# Designing a minibinder for a sponge glia maturation factor gamma-like protein

The target is glia maturation factor gamma-like, from Porifera.

Target sequence: MAESNLKFCTLGPELKEKLKKFHMRKDKDRAAIVMKINKGKTTVIEDECDFDIADKQKGISIEEIVPELPDNDPRYLAYSYSYQHADGRVTYPLVFIYICPEGAHPEQAMLYAGSLKGIVNEAKFTKTYDLRDAEEMTTEWLNGKLGYK

Starting binder sequence: HILREFLKYFITFLRIFLRQNGFDDEKIFEKIKKKLEEVDKEGTGDLKTQFEKYMKVLRKNLNIDEKEFEEFEDYLKAMYEFFKRRQ

Backbone model:
């Protein structure tokens, strides 16, 4: 009983396995999983996206994720980032982002907000951020949140 | 009215949570819903005061242990803070 027995929306089994593998990645490229709550309001599932990746060696940039996010629906995002510091070191933070547009239906916004703590716990993320506007989700914004640059 | 809108979403959130955790006794839910509506009719305070009153109703009427209630309370606080930020 180290984890909570109470839950709201839970990770779907396929998504849970994918997130487990996502944590165990040894690849240096950036990667993303976009997630949504299903129509039944019980389960968080992957929202499969076809990203246009300009630099396949570096992987998907945060700016390349934004066009795939809906304008008026919330989403969760798991992002495996890479950042090259001025001294040449590279760090690979894992972040979880809740994106809730101002135009989102309030009931959906509350559903995602209420589920967030449990989902982040189940997915084992420690760096969690939220946004009201996907256009604010930029590399500069993320670097600021992480204390880089 | 902001307080009436909050009550609507609080009741929706509560119903989903109870069903997800096997506390889906309809008689208990309807009893709690009526008590929350009574608190709302008496509403003379702000959003925080109403949320605290709703939490008292839940604590007295949900038949779950204190540890489980504290976990549920954390979820409700997250929903409340999100609603408050969007006002």
């Amino acid at each position: 009983m180290a984890e909570s027995n109470l839950k709201f929306c839970t990770l779907g089994p396929e998504l849970k396995e994918k997130l487990k593998k996502f944590h165990m990645r040894k690849d240096k490229d950036r990667a993303a999983i976009v997630m949504k709550i299903n129509k039944g309001k019980t389960t968080v599932i992957e929202d499969e996206c076809d990203f246009d990746i300009a630099d396949k060696q570096k992987g998907i940039s945060i700016e390349e994720i934004v066009p795939e996010l809906p304008d008026n629906d919330p989403r969760y995002l798991a992002y495996s980032y890479s950042y090259q510091h001025a001294d040449g070191r590279v760090t690979y933070p894992l972040v979880f982002i809740y994106i809730c547009p101002e135009g989102a239906h309030p009931e959906q916004a509350m559903l995602y907000a209420g589920s967030l703590k449990g989902i982040v716990n189940e997915a084992k993320f420690t760096k969690t951020y939220d946004l009201r506007d996907a256009e604010e989700m930029t590399t500069e914004w993320l670097n600021g949140k992480l204390g880089y640059k | 009215h902001i307080l009436r809108e909050f009550l609507k979403y609080f009741i929706t959130f509560l119903r989903i949570f109870l069903r997800q955790n096997g506390f889906d006794d309809e008689k208990i839910f309807e009893k709690i819903k009526k008590k929350l509506e009574e608190v709302d009719k008496e509403g003379t305070g702000d959003l925080k005061t109403q949320f605290e009153k709703y939490m008292k109703v839940l604590r007295k009427n949900l038949n779950i242990d204190e540890k489980e209630f504290e976990e549920f309370e954390d979820y409700l606080k997250a929903m409340y803070e999100f609603f408050k930020r969007r006002q």

Every structure here is a computed model, so each effect on binding is a prediction, not a measurement.

## Histidine in place of Phe72

We begin with histidine in place of the binder's Phe72, which is predicted to diminish binding. In the starting design, our baseline, this helix 4 residue only grazes the target's Leu6. The variant has no reliable pose, so we can only guess that a polar ring suits this spot less well. We keep phenylalanine.

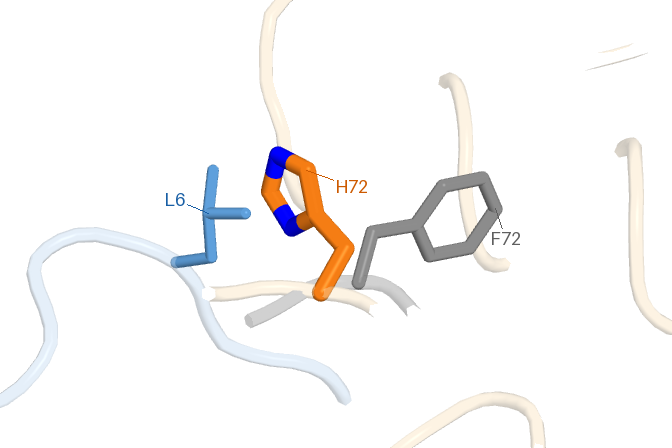
Histidine (orange) in place of Phe72 (gray), overlaid on the baseline pose, with the target's Leu6 (blue). Here and below, any dashes link polar atoms that lie close in one sampled model; the discussion ignores those that don't recur across predictions.

## Methionine in place of Tyr75

Methionine in place of Tyr75, also on helix 4, is predicted to boost binding. Tyrosine rests against the target's Leu6 and hydrogen-bonds to its backbone. Methionine gives up that bond but lies along Leu6, Lys7 and Phe8, suggesting that a flexible, nonpolar chain fits this target loop better. This variant becomes the baseline.

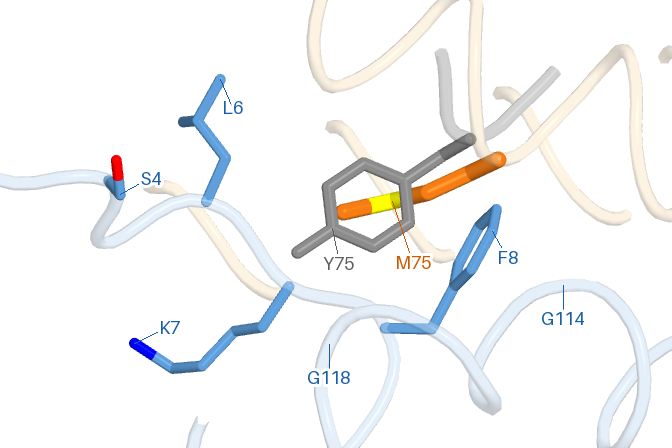
Methionine in place of Tyr75, near the target's Leu6, Lys7 and Phe8.

## Glutamate in place of Phe83

With glutamate in place of Phe83, predicted binding diminishes. The helix 4 phenylalanine leans on the target's Met110, and glutamate leaves the pose uncertain. A charge is probably a poor partner for that greasy side chain, and Phe83 stays.

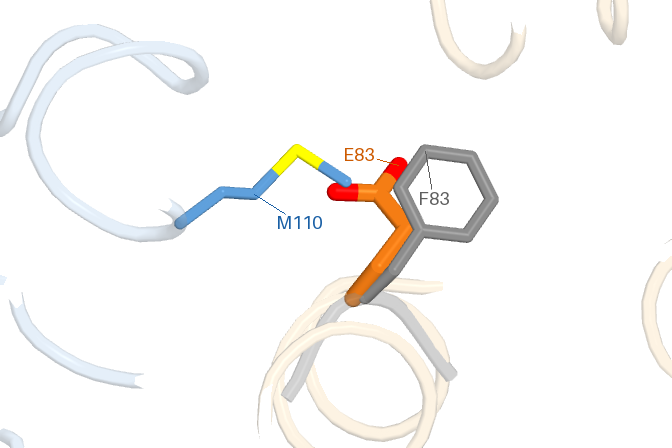
Glutamate in place of Phe83, beside the target's Met110.

## Isoleucine in place of Glu68

Isoleucine in place of Glu68 is predicted to diminish binding sharply. Glutamate, on helix 4, touches the target's Leu6, so a hydrophobic replacement might seem natural. Yet no dependable pose emerges, and the contacts don't tell us why. We retain Glu68.

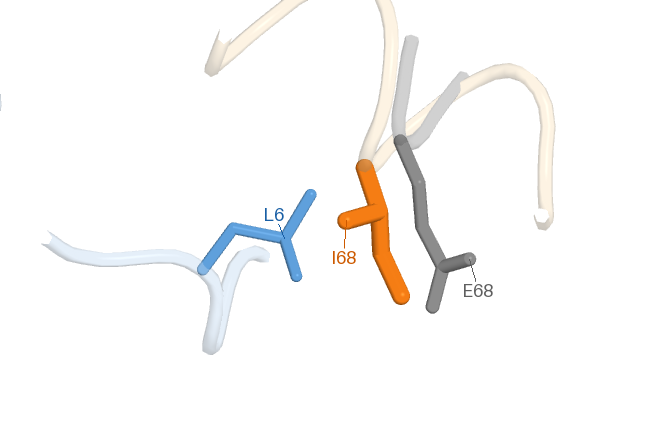
Isoleucine in place of Glu68, overlaid on the baseline pose near the target's Leu6.

## Glutamate in place of Tyr9

On helix 1, glutamate in place of Tyr9 greatly diminishes predicted binding. The tyrosine covers the target's Pro106, Glu107 and Met110, whereas the variant cannot be placed with confidence. Losing a broad ring and bringing a negative charge near Glu107 could both contribute. Tyrosine remains.

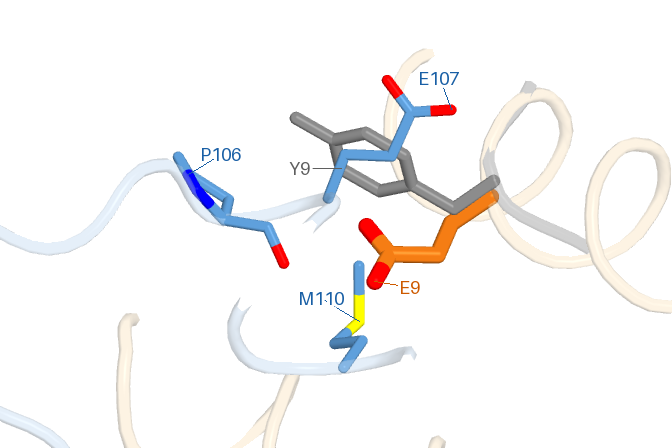
Glutamate in place of Tyr9, overlaid on the baseline pose by the target's Pro106, Glu107 and Met110.

## Leucine in place of Arg86

Leucine in place of Arg86, at the end of helix 4, leaves predicted binding about the same. Arginine hydrogen-bonds to the target's backbone at Cys100, Pro101 and Glu102, while leucine merely brushes Pro106 and Arg132. Those bonds apparently bring little net benefit. The baseline is unchanged.

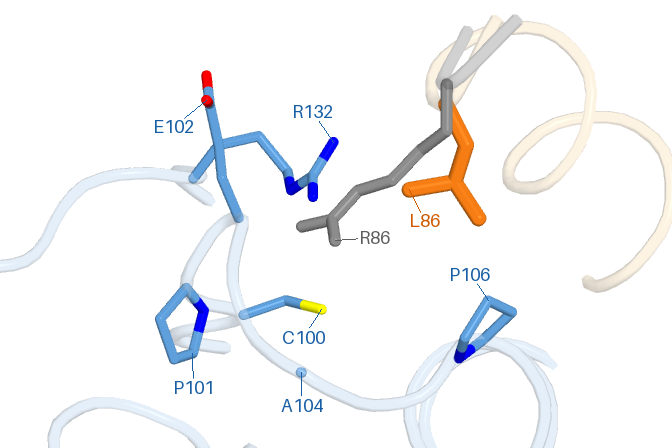
Leucine in place of Arg86, with the target's Cys100 to Glu102, Pro106 and Arg132.

## Leucine in place of Phe13

Leucine in place of Phe13 is predicted to boost binding substantially. This helix 1 position still meets the target's Glu107, Met110 and Leu111, though no longer Phe8. Meanwhile the binder's Phe6, Ile16 and Phe17 pick up the target's Met110, Lys41 and Lys7, respectively. The smaller side chain may let the whole helix settle more snugly. We carry it forward.

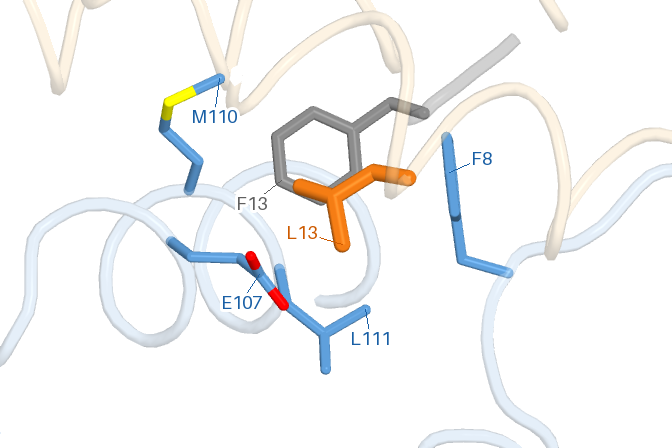
Leucine in place of Phe13, among the target's Phe8, Glu107, Met110 and Leu111.

## Tyrosine in place of Met75

Restoring tyrosine in place of Met75 is predicted to diminish binding severely. Methionine's packing along the target's Leu6, Lys7 and Phe8 gives way to an uncertain pose. Both directions of this exchange favor methionine, perhaps because a rigid ring is hard to accommodate here. Met75 stays.

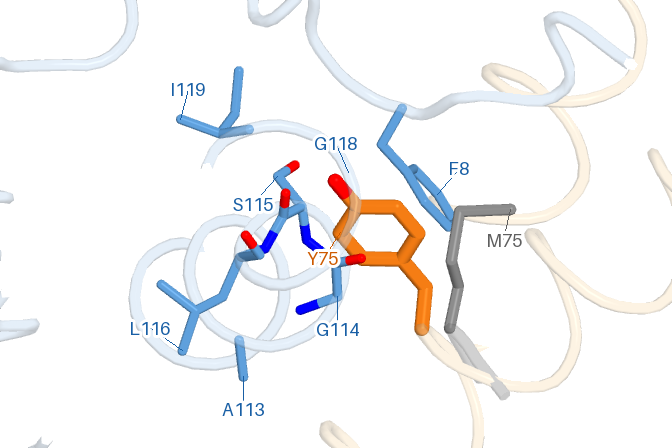
Tyrosine in place of Met75, overlaid on the baseline pose near the target's Phe8, Gly114 and Gly118.

## Alanine in place of Asn21

Alanine in place of Asn21 diminishes predicted binding. From helix 1, asparagine contacts the target's Leu6 and hydrogen-bonds to the backbone of Lys7. Alanine hardly reaches Asn5 and Leu6 and has no amide to offer, which likely leaves this loop less well held. We keep asparagine.

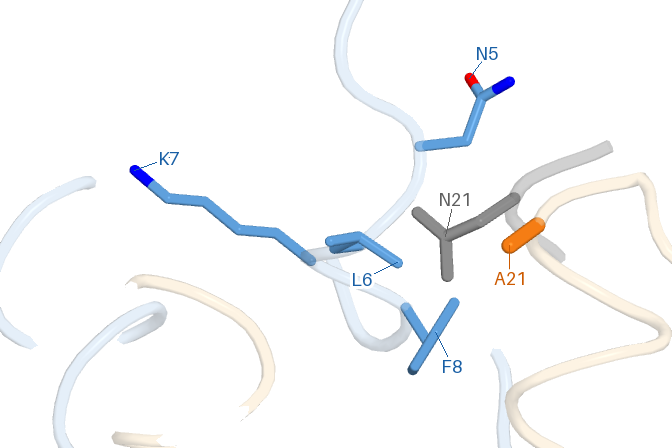
Alanine in place of Asn21, alongside the target's Asn5 to Phe8.

## Glutamine in place of Phe82

For glutamine in place of Phe82, the prediction is a boost in binding. This helix 4 position keeps touching the target's Ala109 and Ala113 but lets go of Tyr98 and Cys100. Nearby, the binder's Arg85 trades a backbone hydrogen bond to the target's Arg132 for packing against it. The contacts don't clearly explain the gain, though a slimmer, polar side chain may fit more easily. Gln82 joins the baseline.

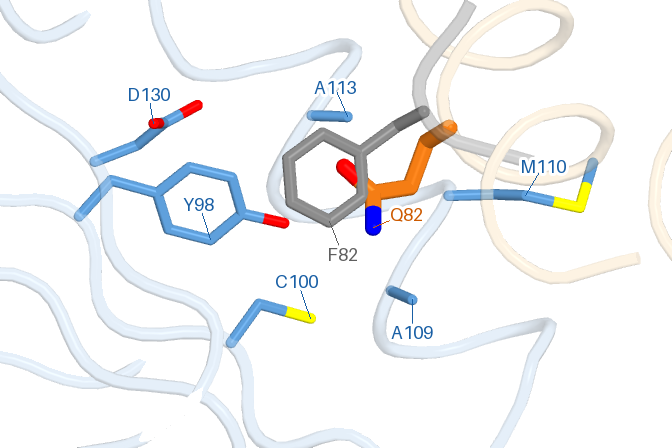
Glutamine in place of Phe82, with the target's Tyr98, Cys100, Ala109 and Ala113.

## Proline in place of Asn63

Proline in place of Asn63 makes little difference to predicted binding. Neither residue holds a lasting target contact from this binder loop, although the binder's Phe72 now meets the target's Phe8. We leave the asparagine.

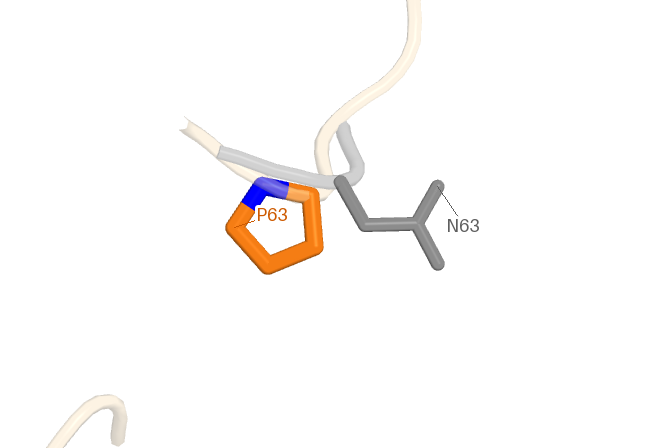
Proline in place of Asn63, with no target residue close enough to show.

## Glutamate in place of Arg86

With glutamate in place of Arg86, predicted binding holds steady. Arginine now hydrogen-bonds to the target's backbone at Pro101, Glu102 and Ala104. Glutamate forms a salt bridge with the target's Arg132 instead, and both touch Ala109. One polar arrangement seems about as good as the other, so the baseline stands.

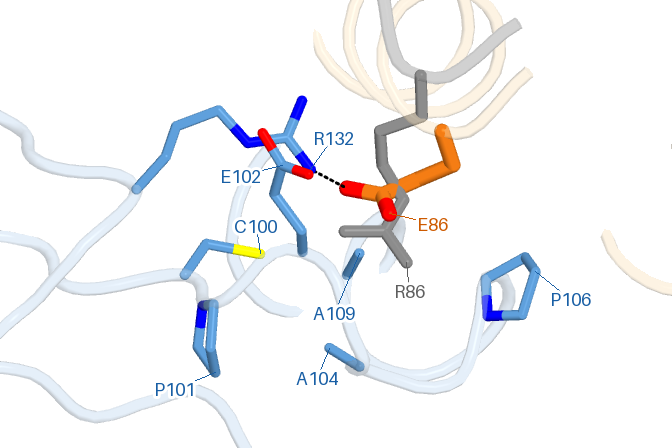
Glutamate in place of Arg86, near the target's Pro101, Glu102, Ala104, Ala109 and Arg132.

## Leucine in place of Arg86, on a later baseline

Leucine in place of Arg86 is this time predicted to boost binding. Arginine's backbone bonds go, and leucine nestles against the target's Glu102 and Pro106. The binder's Gln82 also gains a hydrogen bond to the target's Tyr98, but it did so with glutamate too, without benefit.

Earlier, leucine only skimmed the surface. The baseline has since acquired Leu13 and Gln82, and either or both may help it make firmer contact. We adopt Leu86.

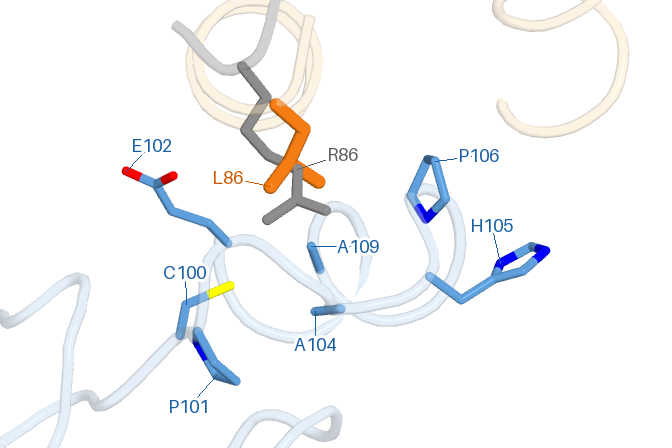
Leucine in place of Arg86, beside the target's Pro101, Glu102, Ala104 and Pro106.

## Lysine in place of Arg59

Lysine in place of Arg59 has essentially no predicted effect on binding. The replacement preserves the charge on helix 3, where neither side chain steadily engages the target. Arginine remains.

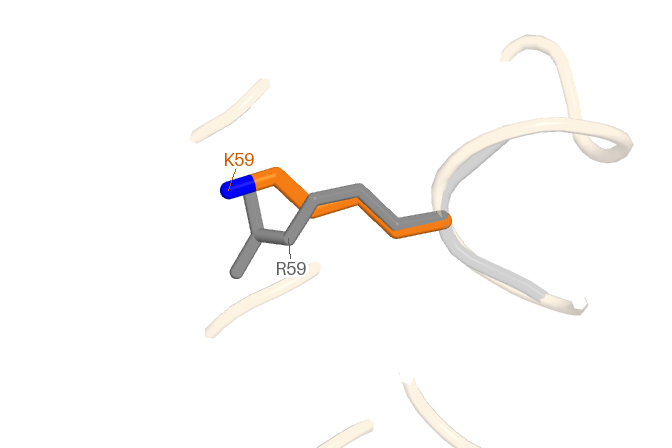
Lysine in place of Arg59, with no target residue nearby to draw.

## Lysine in place of Gln20

Predicted binding barely moves with lysine in place of Gln20. From helix 1, glutamine hydrogen-bonds to the target's backbone at Phe8 and Thr42. Lysine keeps the Thr42 bond and swaps the other for one to Thr10, apparently an even trade. We stay with glutamine.

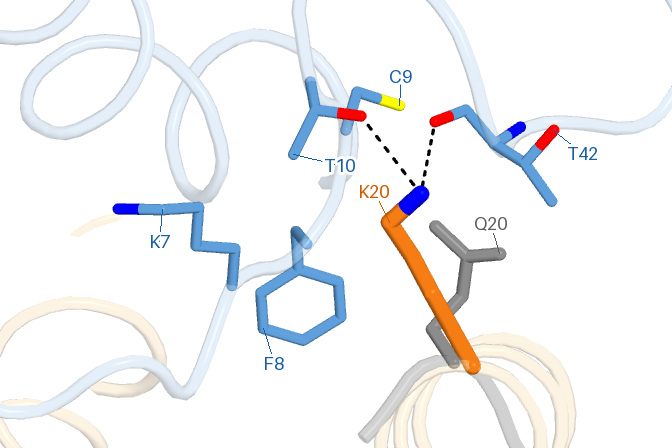
Lysine in place of Gln20, among the target's Phe8, Thr10 and Thr42.

## Serine in place of Met79

Serine in place of Met79 is predicted to leave binding much as it was. The helix 4 methionine sits against the target's Phe8 and Met110. Serine loses Phe8 but hydrogen-bonds to the backbone of Met110 and Gly114, while the binder's Leu13 and Phe72 move against Phe8. These changes may offset the lost bulk. Met79 is retained.

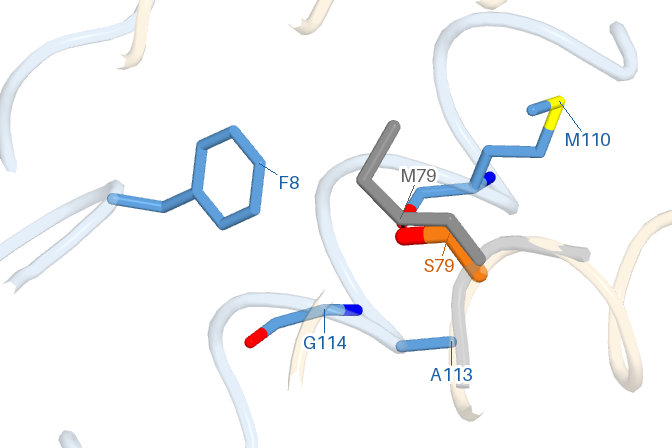
Serine in place of Met79, with the target's Phe8, Met110 and Gly114.

## Tyrosine in place of Phe17

Tyrosine in place of Phe17 neither boosts nor diminishes predicted binding appreciably. Both rings lie from helix 1 against the target's Leu6, Lys7 and Phe8, and the added hydroxyl finds no target partner. Phenylalanine stays.

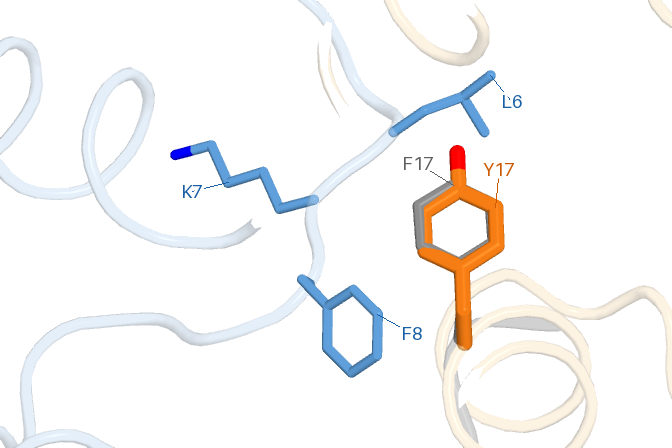
Tyrosine in place of Phe17, against the target's Leu6, Lys7 and Phe8.

## Lysine in place of Thr12

With lysine in place of Thr12, binding is predicted to stay level. Both residues touch the target's Glu107 from helix 1, and lysine adds a salt bridge to it. Water may compete too well for that pairing to pay. We keep threonine.

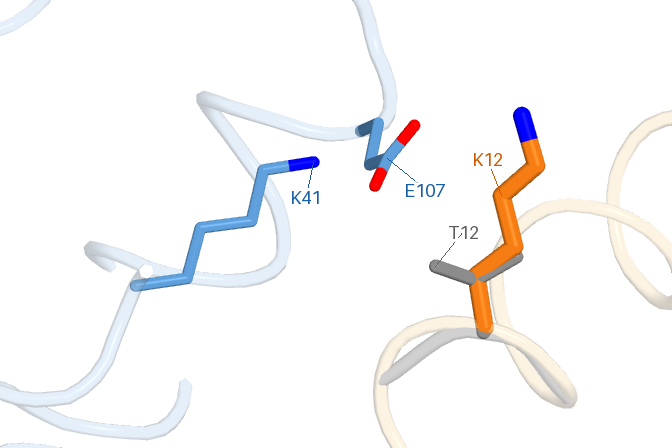
Lysine in place of Thr12, near the target's Lys41 and Glu107.

## What this target wants from a binder

The best design combines Leu13, Met75, Gln82 and Leu86. Its modeled interface is confident, and it is predicted to bind far better than the starting design.

Final binder sequence: HILREFLKYFITLLRIFLRQNGFDDEKIFEKIKKKLEEVDKEGTGDLKTQFEKYMKVLRKNLNIDEKEFEEFEDMLKAMYEQFKRLQ

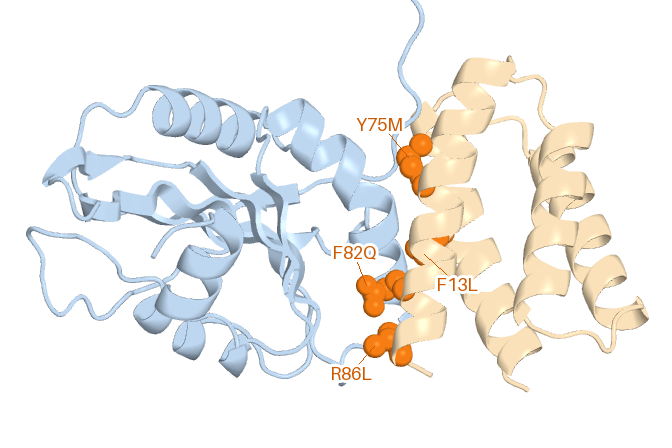
The final complex, with the target in pale blue, the binder in pale orange and the changed side chains as orange spheres.

Binder helices 1 and 4 carry the interface. Along the target's Leu6 to Phe8 loop, the predictions favor flexible methionine at binder position 75 and a backbone-bonding asparagine at 21. Either ring tried works at 17, and either glutamine or lysine at 20.

Against the target helix bearing Pro106, Met110 and Leu111, they favor aromatic residues at binder positions 9 and 83, with the smaller leucine at 13. Near the target's Ala109 and Ala113, they prefer glutamine to phenylalanine at binder position 82. With Leu13 and Gln82 present, leucine at 86 does best.

The predictions argue against glutamate at binder positions 9 and 83, tyrosine at 75, alanine at 21, histidine at 72 and isoleucine at 68. New salt bridges from 12 or 86 bring no clear gain. Above all, they favor side chains sized to fit the target's nonpolar patches.